The target was acyl carrier protein from Myxococcia: MTDIKIKLAIEFSIAESDLEDGLAEYDELSVDSLIRQILDKSIAVDDIACTIVEGPNNLEEVDELRTASAAG

The starting antibody Fv, with its heavy (HC) and light (LC) chains each numbered sequentially, was: VH: QVQLVQSGAEVKKPGASVKVSCKASGYTFTKRIIHWVRQAPGQGLEYMGWIRPKSGETNYAQKFQGRVTMTRDTSISTVYMEVRRLRSDDTAVYYCATRERPNYVWGQGTLVTVSS VL: DIVMTQSPSSLSASVGDRVTITCRASQNIYKDLHWYQHEPGKAPKLLIYAASNLAGGVTSRFSGSGSGTDFTLTISTLQPEDFATYYCLQSKSDPRTFGGGTKVDIK

Structure prediction before any mutation:
Amino acid sequence: MTDIKIKLAIEFSIAESDLEDGLAEYDELSVDSLIRQILDKSIAVDDIACTIVEGPNNLEEVDELRTASAAG
Amino acid sequence: QVQLVQSGAEVKKPGASVKVSCKASGYTFTKRIIHWVRQAPGQGLEYMGWIRPKSGETNYAQKFQGRVTMTRDTSISTVYMEVRRLRSDDTAVYYCATRERPNYVWGQGTLVTVSS
Amino acid sequence: DIVMTQSPSSLSASVGDRVTITCRASQNIYKDLHWYQHEPGKAPKLLIYAASNLAGGVTSRFSGSGSGTDFTLTISTLQPEDFATYYCLQSKSDPRTFGGGTKVDIK
């Protein structure tokens, strides 16, 4: 019997301050790691791979987007 | 400015307990996880565990499970770390730490000496 | 607990040398591997996070690579201020665990 593989795409918008708070509460340095940790605690699955499809993956990338928008 | 201030050095005998405090200031206490790390003389860094001040949830390294208890008092923005049944190899400097981008803020350290 | 095996445990190198430090995890940790610099008497300093991202304020002489179980920290041109002990730390699974450290002595 082969394991069942499920791929799911999730899209959300979040205020920068809420993202910063979430990262700090778990001391996660990237969005994909934060989501994986939250899901690991909520779902009875041993390993969950998370990747960013679109958008920033960390606060440094958020800072870069903000700087580029202000300049542009 | 984010700051973590720890209680002072302690000398204990084997079998006793020690409770180290870590008082936070300069940020919203409940929004950041607090880590505990120790370093024995001549040794590397050893991760002990963490506490989430908002919920009180904790996690301990296996080596410390059953001997360590972390608690917090949100009214005074303080976390506590207690080690029970102390042994001589628990002699170390104990640190609390929290994230403050781009780095971390660490407490000044608390030397706990366990000797007969 | 995930065991982090760091090598070498110590090394001596000259200013200008390229230095490579490795860290191996006992199981897949994706890219949840961070590198710290620790000087005696000072707090540890984050150098690289999530395997390859340079932390803010850190010189580009430091770089990190790897994923899964094998990770590398590289110092491209060793400087006198790089005398320190370096640690990897995994944050994929609780509890977080440090590698054993690599002490870098500069001749």

All structures and binding outcomes here were computed, not measured in an experiment.

## Mutant 1: HC Ile33 to Trp

HC Ile33, in CDR-H1, lay against target Tyr26 and Asp27 and shared a backbone hydrogen bond with target Ala24. Replacing it with Trp gave a predicted gain, and this mutant became the parent sequence.

Trp kept the packing and hydrogen-bonded to the backbone of target Glu25, probably benefiting from a broad ring that also carries a donor. The pose shifted too: HC Arg52 gained a salt bridge to target Glu25 and HC Arg99 reached target Leu23 and Ala24, while HC Lys31 lost some contact. Part of the benefit may have come from that rearrangement.

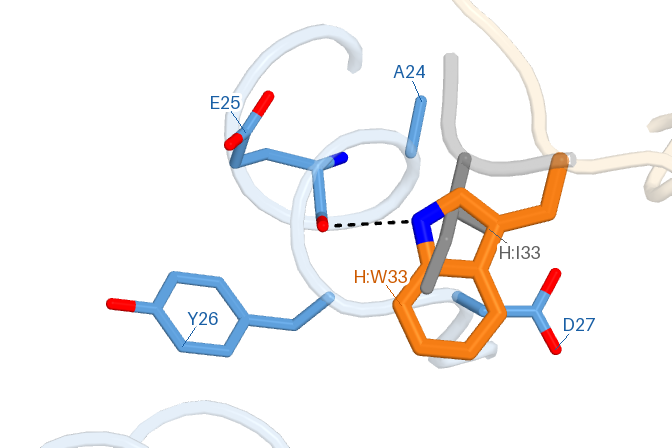
HC Ile33 to Trp beside target Ala24, Glu25, Tyr26 and Asp27, with the old side chain gray, the new one orange and target residues blue. Only one of the repeated predictions is pictured each time, with dashes for its possible hydrogen bonds; the text goes by what most predictions agree on, which may be fewer bonds.

## Mutant 2: LC Tyr30 to Ile

In CDR-L1, LC Tyr30 touched target Arg36, Asp47 and Ile48 and hydrogen-bonded to the backbone of target Asp46. With Ile there, predicted binding was about the same, so the parent sequence stayed.

Ile touched only target Arg36. However, LC Asn28 gained a hydrogen bond to target Asp47 and HC Arg32 a salt bridge to target Glu20, which may have offset the missing ring.

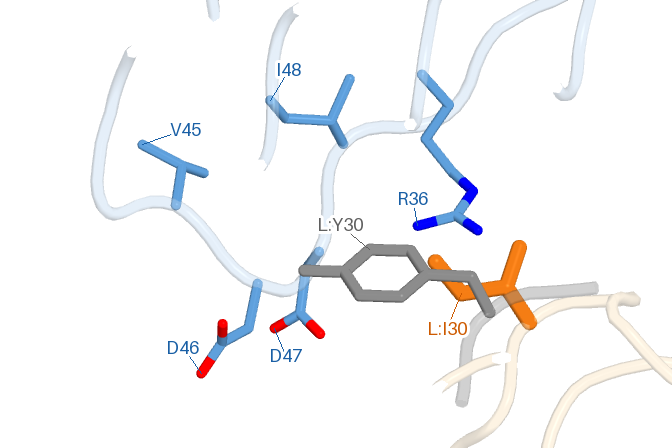
LC Tyr30 to Ile, with target Arg36, Asp46, Asp47 and Ile48.

## Mutant 3: LC Tyr30 to Leu

The same tyrosine, lying against target Arg36 and the Asp46 to Ile48 stretch, was next changed to Leu. The result was level with the parent sequence and was not kept.

Leu contacted target Arg36 and Asp47 but made no hydrogen bond. A medium-sized hydrophobic side chain apparently served about as well as tyrosine here.

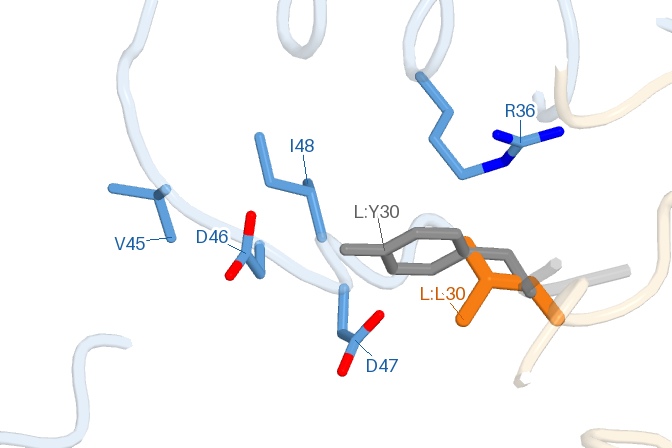
LC Tyr30 to Leu, with target Arg36, Asp46, Asp47 and Ile48.

## Mutant 4: LC Gly56 to Leu

LC Gly56, a CDR-L2 residue with no consistent target contact at this stage, was replaced by Leu. The modelled interaction hardly changed, and Gly stayed.

Leu found no lasting partner either. Its added hydrophobic surface presumably had nothing to bury itself against.

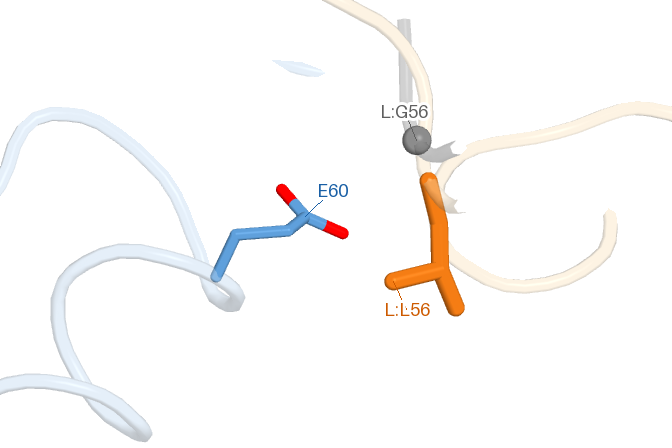
LC Gly56 to Leu, shown with target Glu60.

## Mutant 5: HC Pro102 to Gln

HC Pro102, in CDR-H3, rested against target Glu60. Substituting Gln produced a large predicted gain and a new parent sequence.

Gln still touched target Glu60, added packing against Leu59 and hydrogen-bonded to the backbone of Leu29. Next door, HC Arg101 gained a salt bridge to target Glu20. Proline cannot donate a hydrogen bond and restricts the backbone, so Gln probably helped both by supplying an amide and by letting the loop settle differently.

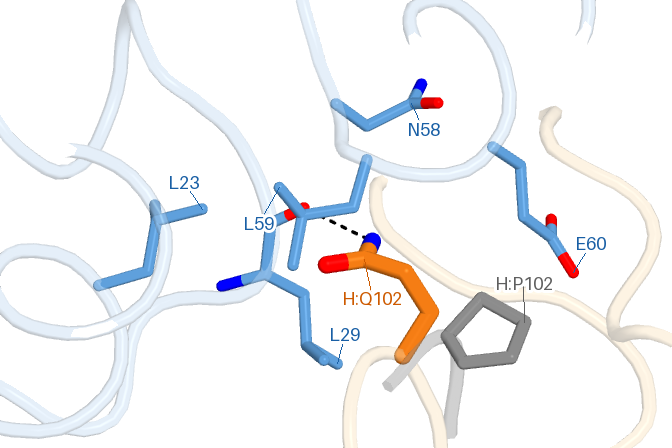
HC Pro102 to Gln among target Leu23, Leu29, Asn58, Leu59 and Glu60.

## Mutant 6: HC Ser55 to Asn

Asn replaced HC Ser55, which sat in CDR-H2 without a stable contact to the target. There was neither a predicted gain nor a loss, and the substitution was dropped.

Asn also made no steady contact, so the position was probably too remote for a modest polar swap to matter.

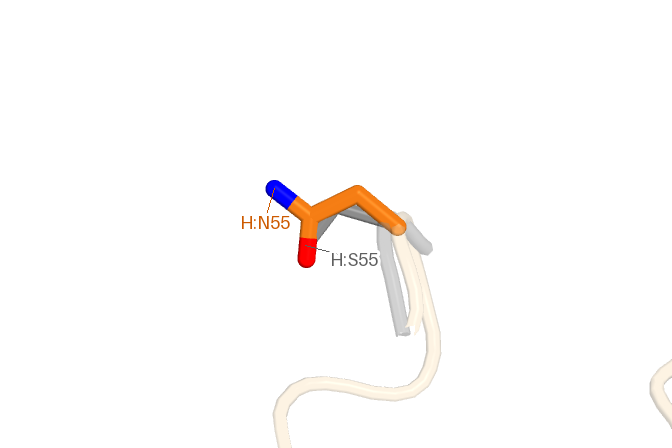
HC Ser55 to Asn, with no target residue near enough to be drawn.

## Mutant 7: HC Arg99 to Asn and HC Arg101 to Tyr

Two CDR-H3 arginines changed together. HC Arg99 had touched target Leu23, Ala24 and Leu29 and hydrogen-bonded to the Glu28 backbone. HC Arg101 had lain against target Leu59 and formed salt bridges with Glu16, Glu20 and Asp63. Predicted binding was much weaker, so both arginines stayed.

HC Asn99 hydrogen-bonded to target Asp27 and touched Leu29, while HC Tyr101 contacted target Leu59 and hydrogen-bonded to Asp63. The salt bridges were gone, as was the bond from HC Gln102 to target Leu29. Removing positive charge from such an acidic surface was the likely cause, although neither substitution was tested alone.

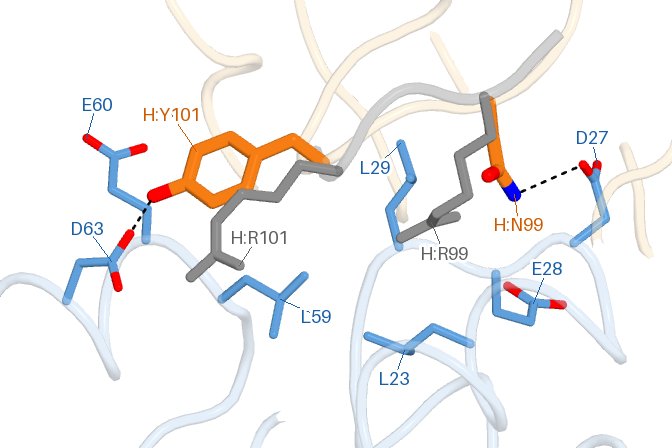
HC Arg99 to Asn and HC Arg101 to Tyr, with target Leu23, Asp27, Glu28, Leu29, Leu59 and Asp63.

## Mutant 8: LC Tyr30 to Phe and LC Ala55 to Leu

By now LC Tyr30 lay against target Arg36, Ile48 and Ala49, with hydrogen bonds to Asp47 and the Ile48 backbone. LC Ala55, in CDR-L2, only grazed target Glu60. Changing them to Phe and Leu was predicted to improve binding, and both substitutions entered the parent sequence.

Phe lost the hydrogen bonds and packed against target Arg36, Asp47 and Ala49, while Leu remained at the fringe of target Glu60. Elsewhere, LC Lys92 gained a salt bridge to target Asp47, and HC Gln102 a hydrogen bond to the target Leu59 backbone. This mutant alone could not show which substitution mattered.

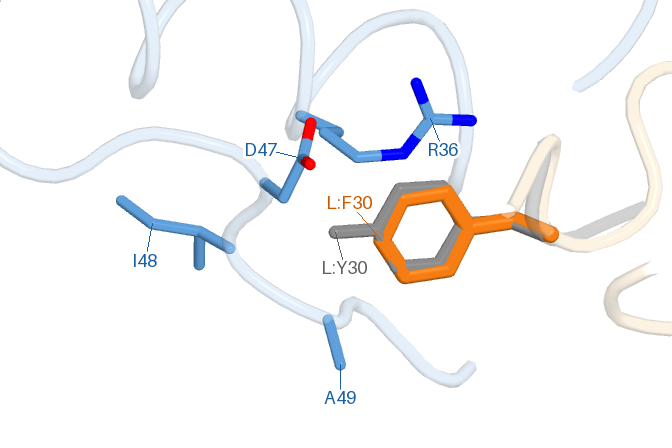
LC Tyr30 to Phe beside target Arg36, Asp47, Ile48 and Ala49.

## Mutant 9: HC Arg32 to Gly

HC Arg32, in CDR-H1, made only marginal contact with target Ala24. Cutting it back to Gly left predicted binding essentially unchanged, and the parent sequence was retained.

Gly brushed the same residue. This arginine had no salt bridge to the target in the parent sequence, which probably explained why its charge was dispensable.

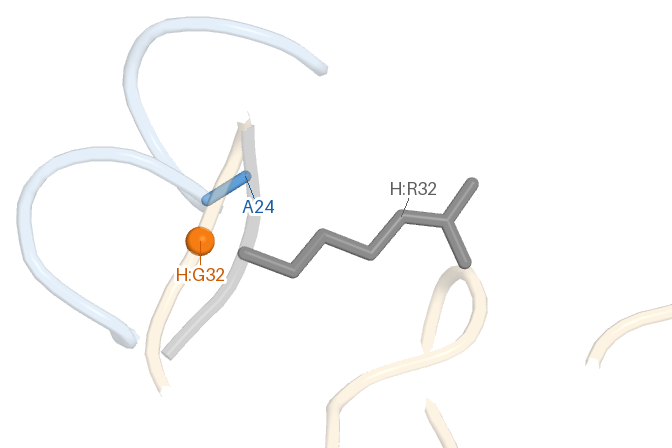
HC Arg32 to Gly near target Ala24.

## Mutant 10: LC Phe30 to Tyr

LC Phe30, against target Arg36, Asp47 and Ala49, was returned to Tyr while LC Leu55 remained. The two versions were comparable by the score, so Phe stayed.

Tyr touched target Arg36 and Ile48 and recovered its hydrogen bonds to Asp47 and the Ile48 backbone, but LC Lys92 lost its salt bridge to target Asp47. That looked like an even trade. It also hinted that LC Leu55 had contributed in mutant 8, though its contacts did not explain how.

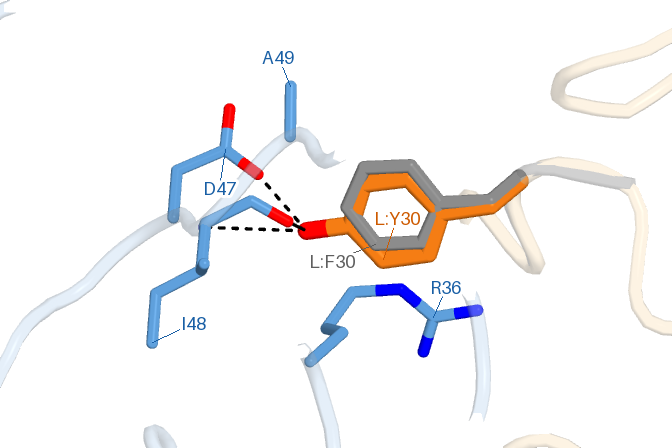
LC Phe30 to Tyr beside target Arg36, Asp47, Ile48 and Ala49.

## Mutant 11: HC Arg52 to Leu

In CDR-H2, HC Arg52 formed a salt bridge with target Glu25 and hydrogen-bonded to its backbone, but also sat near the positive target Lys41. Leu made no appreciable difference to the modelled interaction and was not adopted.

Leu had no persistent target contact. Relief from the repulsion with target Lys41 may have balanced the lost attraction to Glu25.

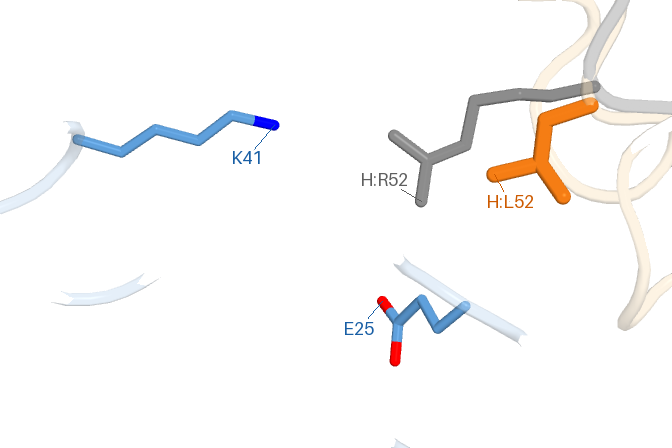
HC Arg52 to Leu, with target Glu25 and Lys41.

## Mutant 12: LC Asp32 to Glu

LC Asp32, in CDR-L1, hydrogen-bonded to target Ser33 and paired with Arg36, while lying near the like charge of target Glu28. Lengthening it to Glu was predicted to leave binding much as it was, and Asp remained.

Glu kept both the salt bridge and the unfavorable neighbor, and packed against target Ser33 instead of hydrogen-bonding to it. The balance of charges had presumably changed little.

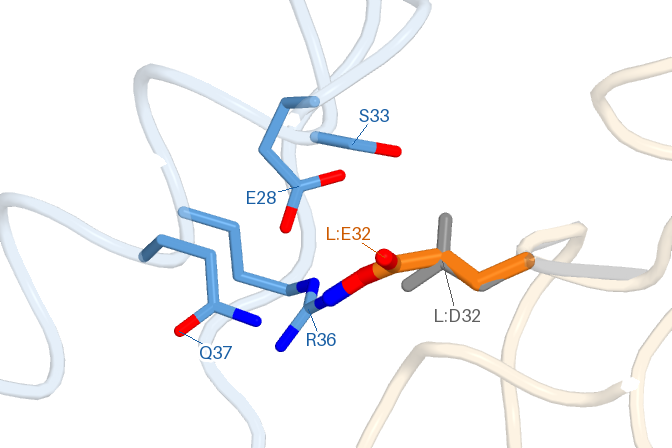
LC Asp32 to Glu among target Glu28, Ser33, Arg36 and Gln37.

## Mutant 13: LC Asp32 to Ser

Ser then replaced the same aspartate, removing the charge beside target Glu28, Ser33 and Arg36. Predicted binding again held steady, and the parent sequence did not change.

Ser preserved the hydrogen bond to target Ser33. The attraction to target Arg36 and the repulsion from Glu28 disappeared together and may have roughly cancelled.

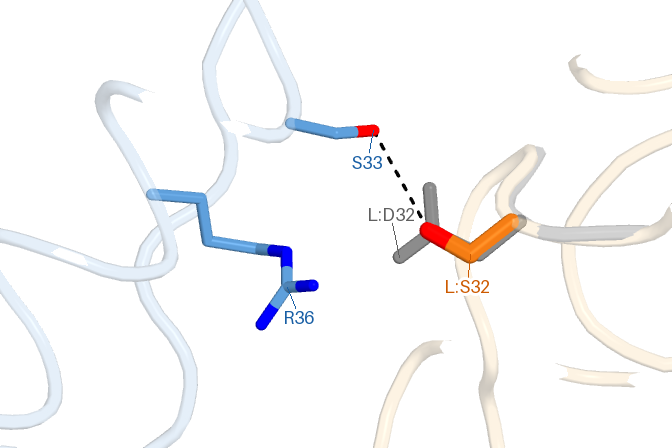
LC Asp32 to Ser, with target Ser33 and Arg36.

## Mutant 14: HC Arg101 to Gly and HC Tyr104 to Trp

These CDR-H3 substitutions replaced HC Arg101, the partner of target Glu16, Glu20 and Asp63, and HC Tyr104, which hydrogen-bonded to target Asp27 and lay against Asp27 and Leu29. The modelled interaction got far weaker, and neither was carried forward.

Gly only skimmed target Leu29, and Trp made no stable contact. HC Gln102 lost its hydrogen bonds to the target backbone, as did HC Arg99, despite gaining a salt bridge to target Asp27. Lost charge pairing, a more flexible loop and a poorly fitting ring could all have contributed. Mutant 7 had also removed HC Arg101, which suggested its importance without isolating it.

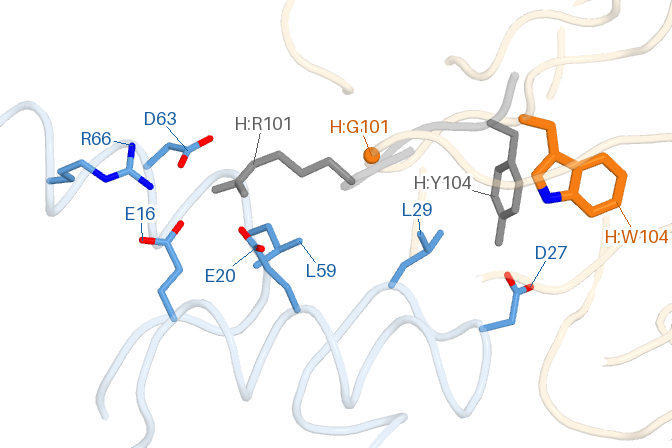
HC Arg101 to Gly and HC Tyr104 to Trp, with target Glu16, Glu20, Asp27, Leu29, Leu59 and Asp63.

## Mutant 15: HC His35 to Tyr

HC His35, in CDR-H1, hydrogen-bonded to target Asp27. The change to Tyr was predicted to impair binding, so His was kept.

Tyr scarcely contacted target Asp27, and new contacts from HC Arg32, Trp33 and Arg99 did not compensate. Tyrosine can donate a hydrogen bond, but its longer side chain probably placed the hydroxyl poorly for this carboxylate.

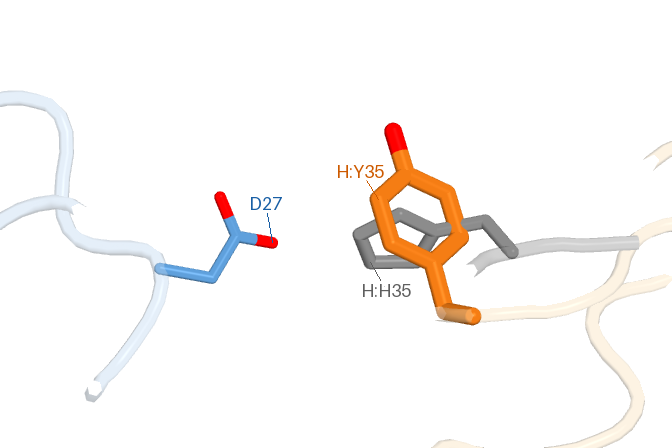
HC His35 to Tyr next to target Asp27.

## Mutant 16: HC Lys31 to Gln

HC Lys31, also in CDR-H1, formed a salt bridge with target Asp21. The Gln mutant was neither superior nor inferior by the score, and Lys stayed.

Gln lost the bridge and made only glancing contact with target Ala24. The charge pair may have been exposed to water, where salt bridges often contribute little.

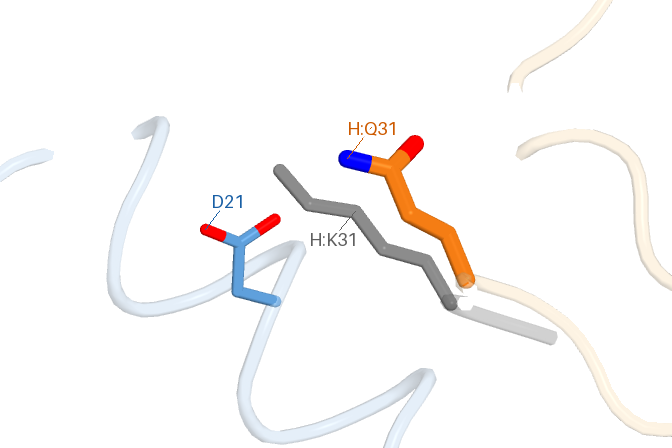
HC Lys31 to Gln, with target Asp21.

## Mutant 17: LC Ser91 to Tyr

LC Ser91, in CDR-L3, lightly touched target Glu28 and Gln37. Putting Tyr there brought a predicted loss, and the parent sequence stood.

The ring merely grazed target Glu28. Meanwhile, HC Gln102 lost its bond to the target Leu59 backbone and HC Tyr104 lost its packing against target Leu29, suggesting that the extra bulk disturbed CDR-H3.

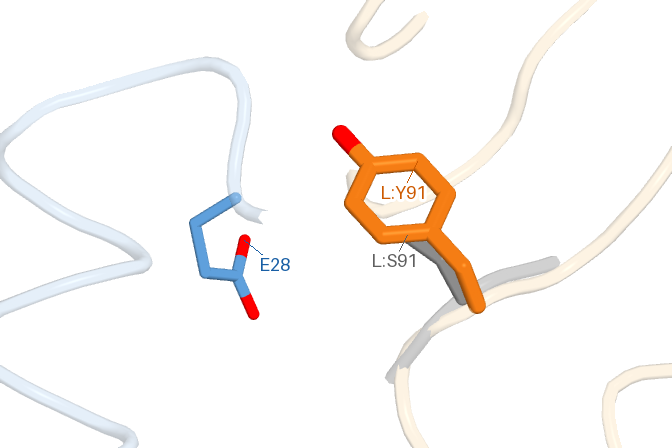
LC Ser91 to Tyr near target Glu28.

## The final design and what the predictions favored

The best design was mutant 8, which carried HC Ile33 to Trp, HC Pro102 to Gln, LC Tyr30 to Phe and LC Ala55 to Leu. Its predicted binding was far stronger than that of the starting Fv, and its interface was modelled with confidence.

Its sequence was: VH: QVQLVQSGAEVKKPGASVKVSCKASGYTFTKRWIHWVRQAPGQGLEYMGWIRPKSGETNYAQKFQGRVTMTRDTSISTVYMEVRRLRSDDTAVYYCATRERQNYVWGQGTLVTVSS VL: DIVMTQSPSSLSASVGDRVTITCRASQNIFKDLHWYQHEPGKAPKLLIYAASNLLGGVTSRFSGSGSGTDFTLTISTLQPEDFATYYCLQSKSDPRTFGGGTKVDIK

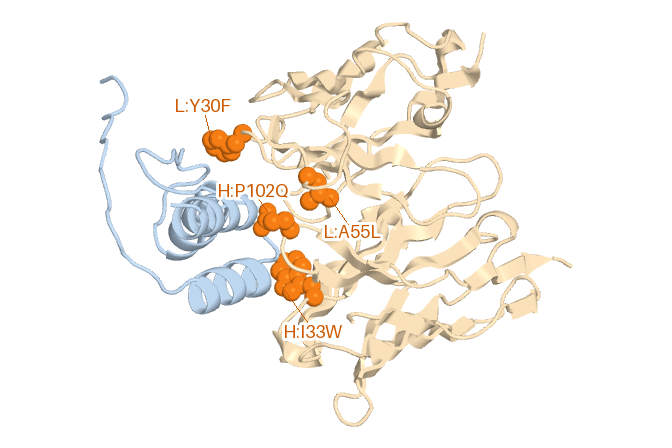
The whole final complex, with the target pale blue, the binder pale orange and side chains that differ from the start as orange spheres.

The predictions favored positive charges and well-placed hydrogen-bond donors against this acidic target. Its loop from Asp27 to Leu29 was central: HC His35, HC Tyr104 and LC Arg96 all bonded to target Asp27, with the large aromatic HC Trp33 packed alongside. In CDR-H3, the preferred arrangement had HC Arg99 along that loop, HC Arg101 facing the helical target residues Glu16, Glu20 and Asp63, and HC Gln102 bonding to the target backbone.

On the light chain, aromatic and aliphatic residues both served at LC position 30 against target Arg36, and Asp, Glu or Ser at LC position 32. LC Leu55 belonged to the favored combination for unclear reasons. LC Tyr49 contacted target Leu29, Asn58 and Glu60, and LC Lys92 paired with target Asp47, but like LC Arg96 they were never varied. Substitutions at HC positions 31, 32, 52 and 55 and LC position 56 made little difference, even when they removed a salt bridge.

The predictions argued against bulky tyrosines in place of HC His35 or LC Ser91, and most strongly against replacing HC Arg101 together with either HC Arg99 or HC Tyr104.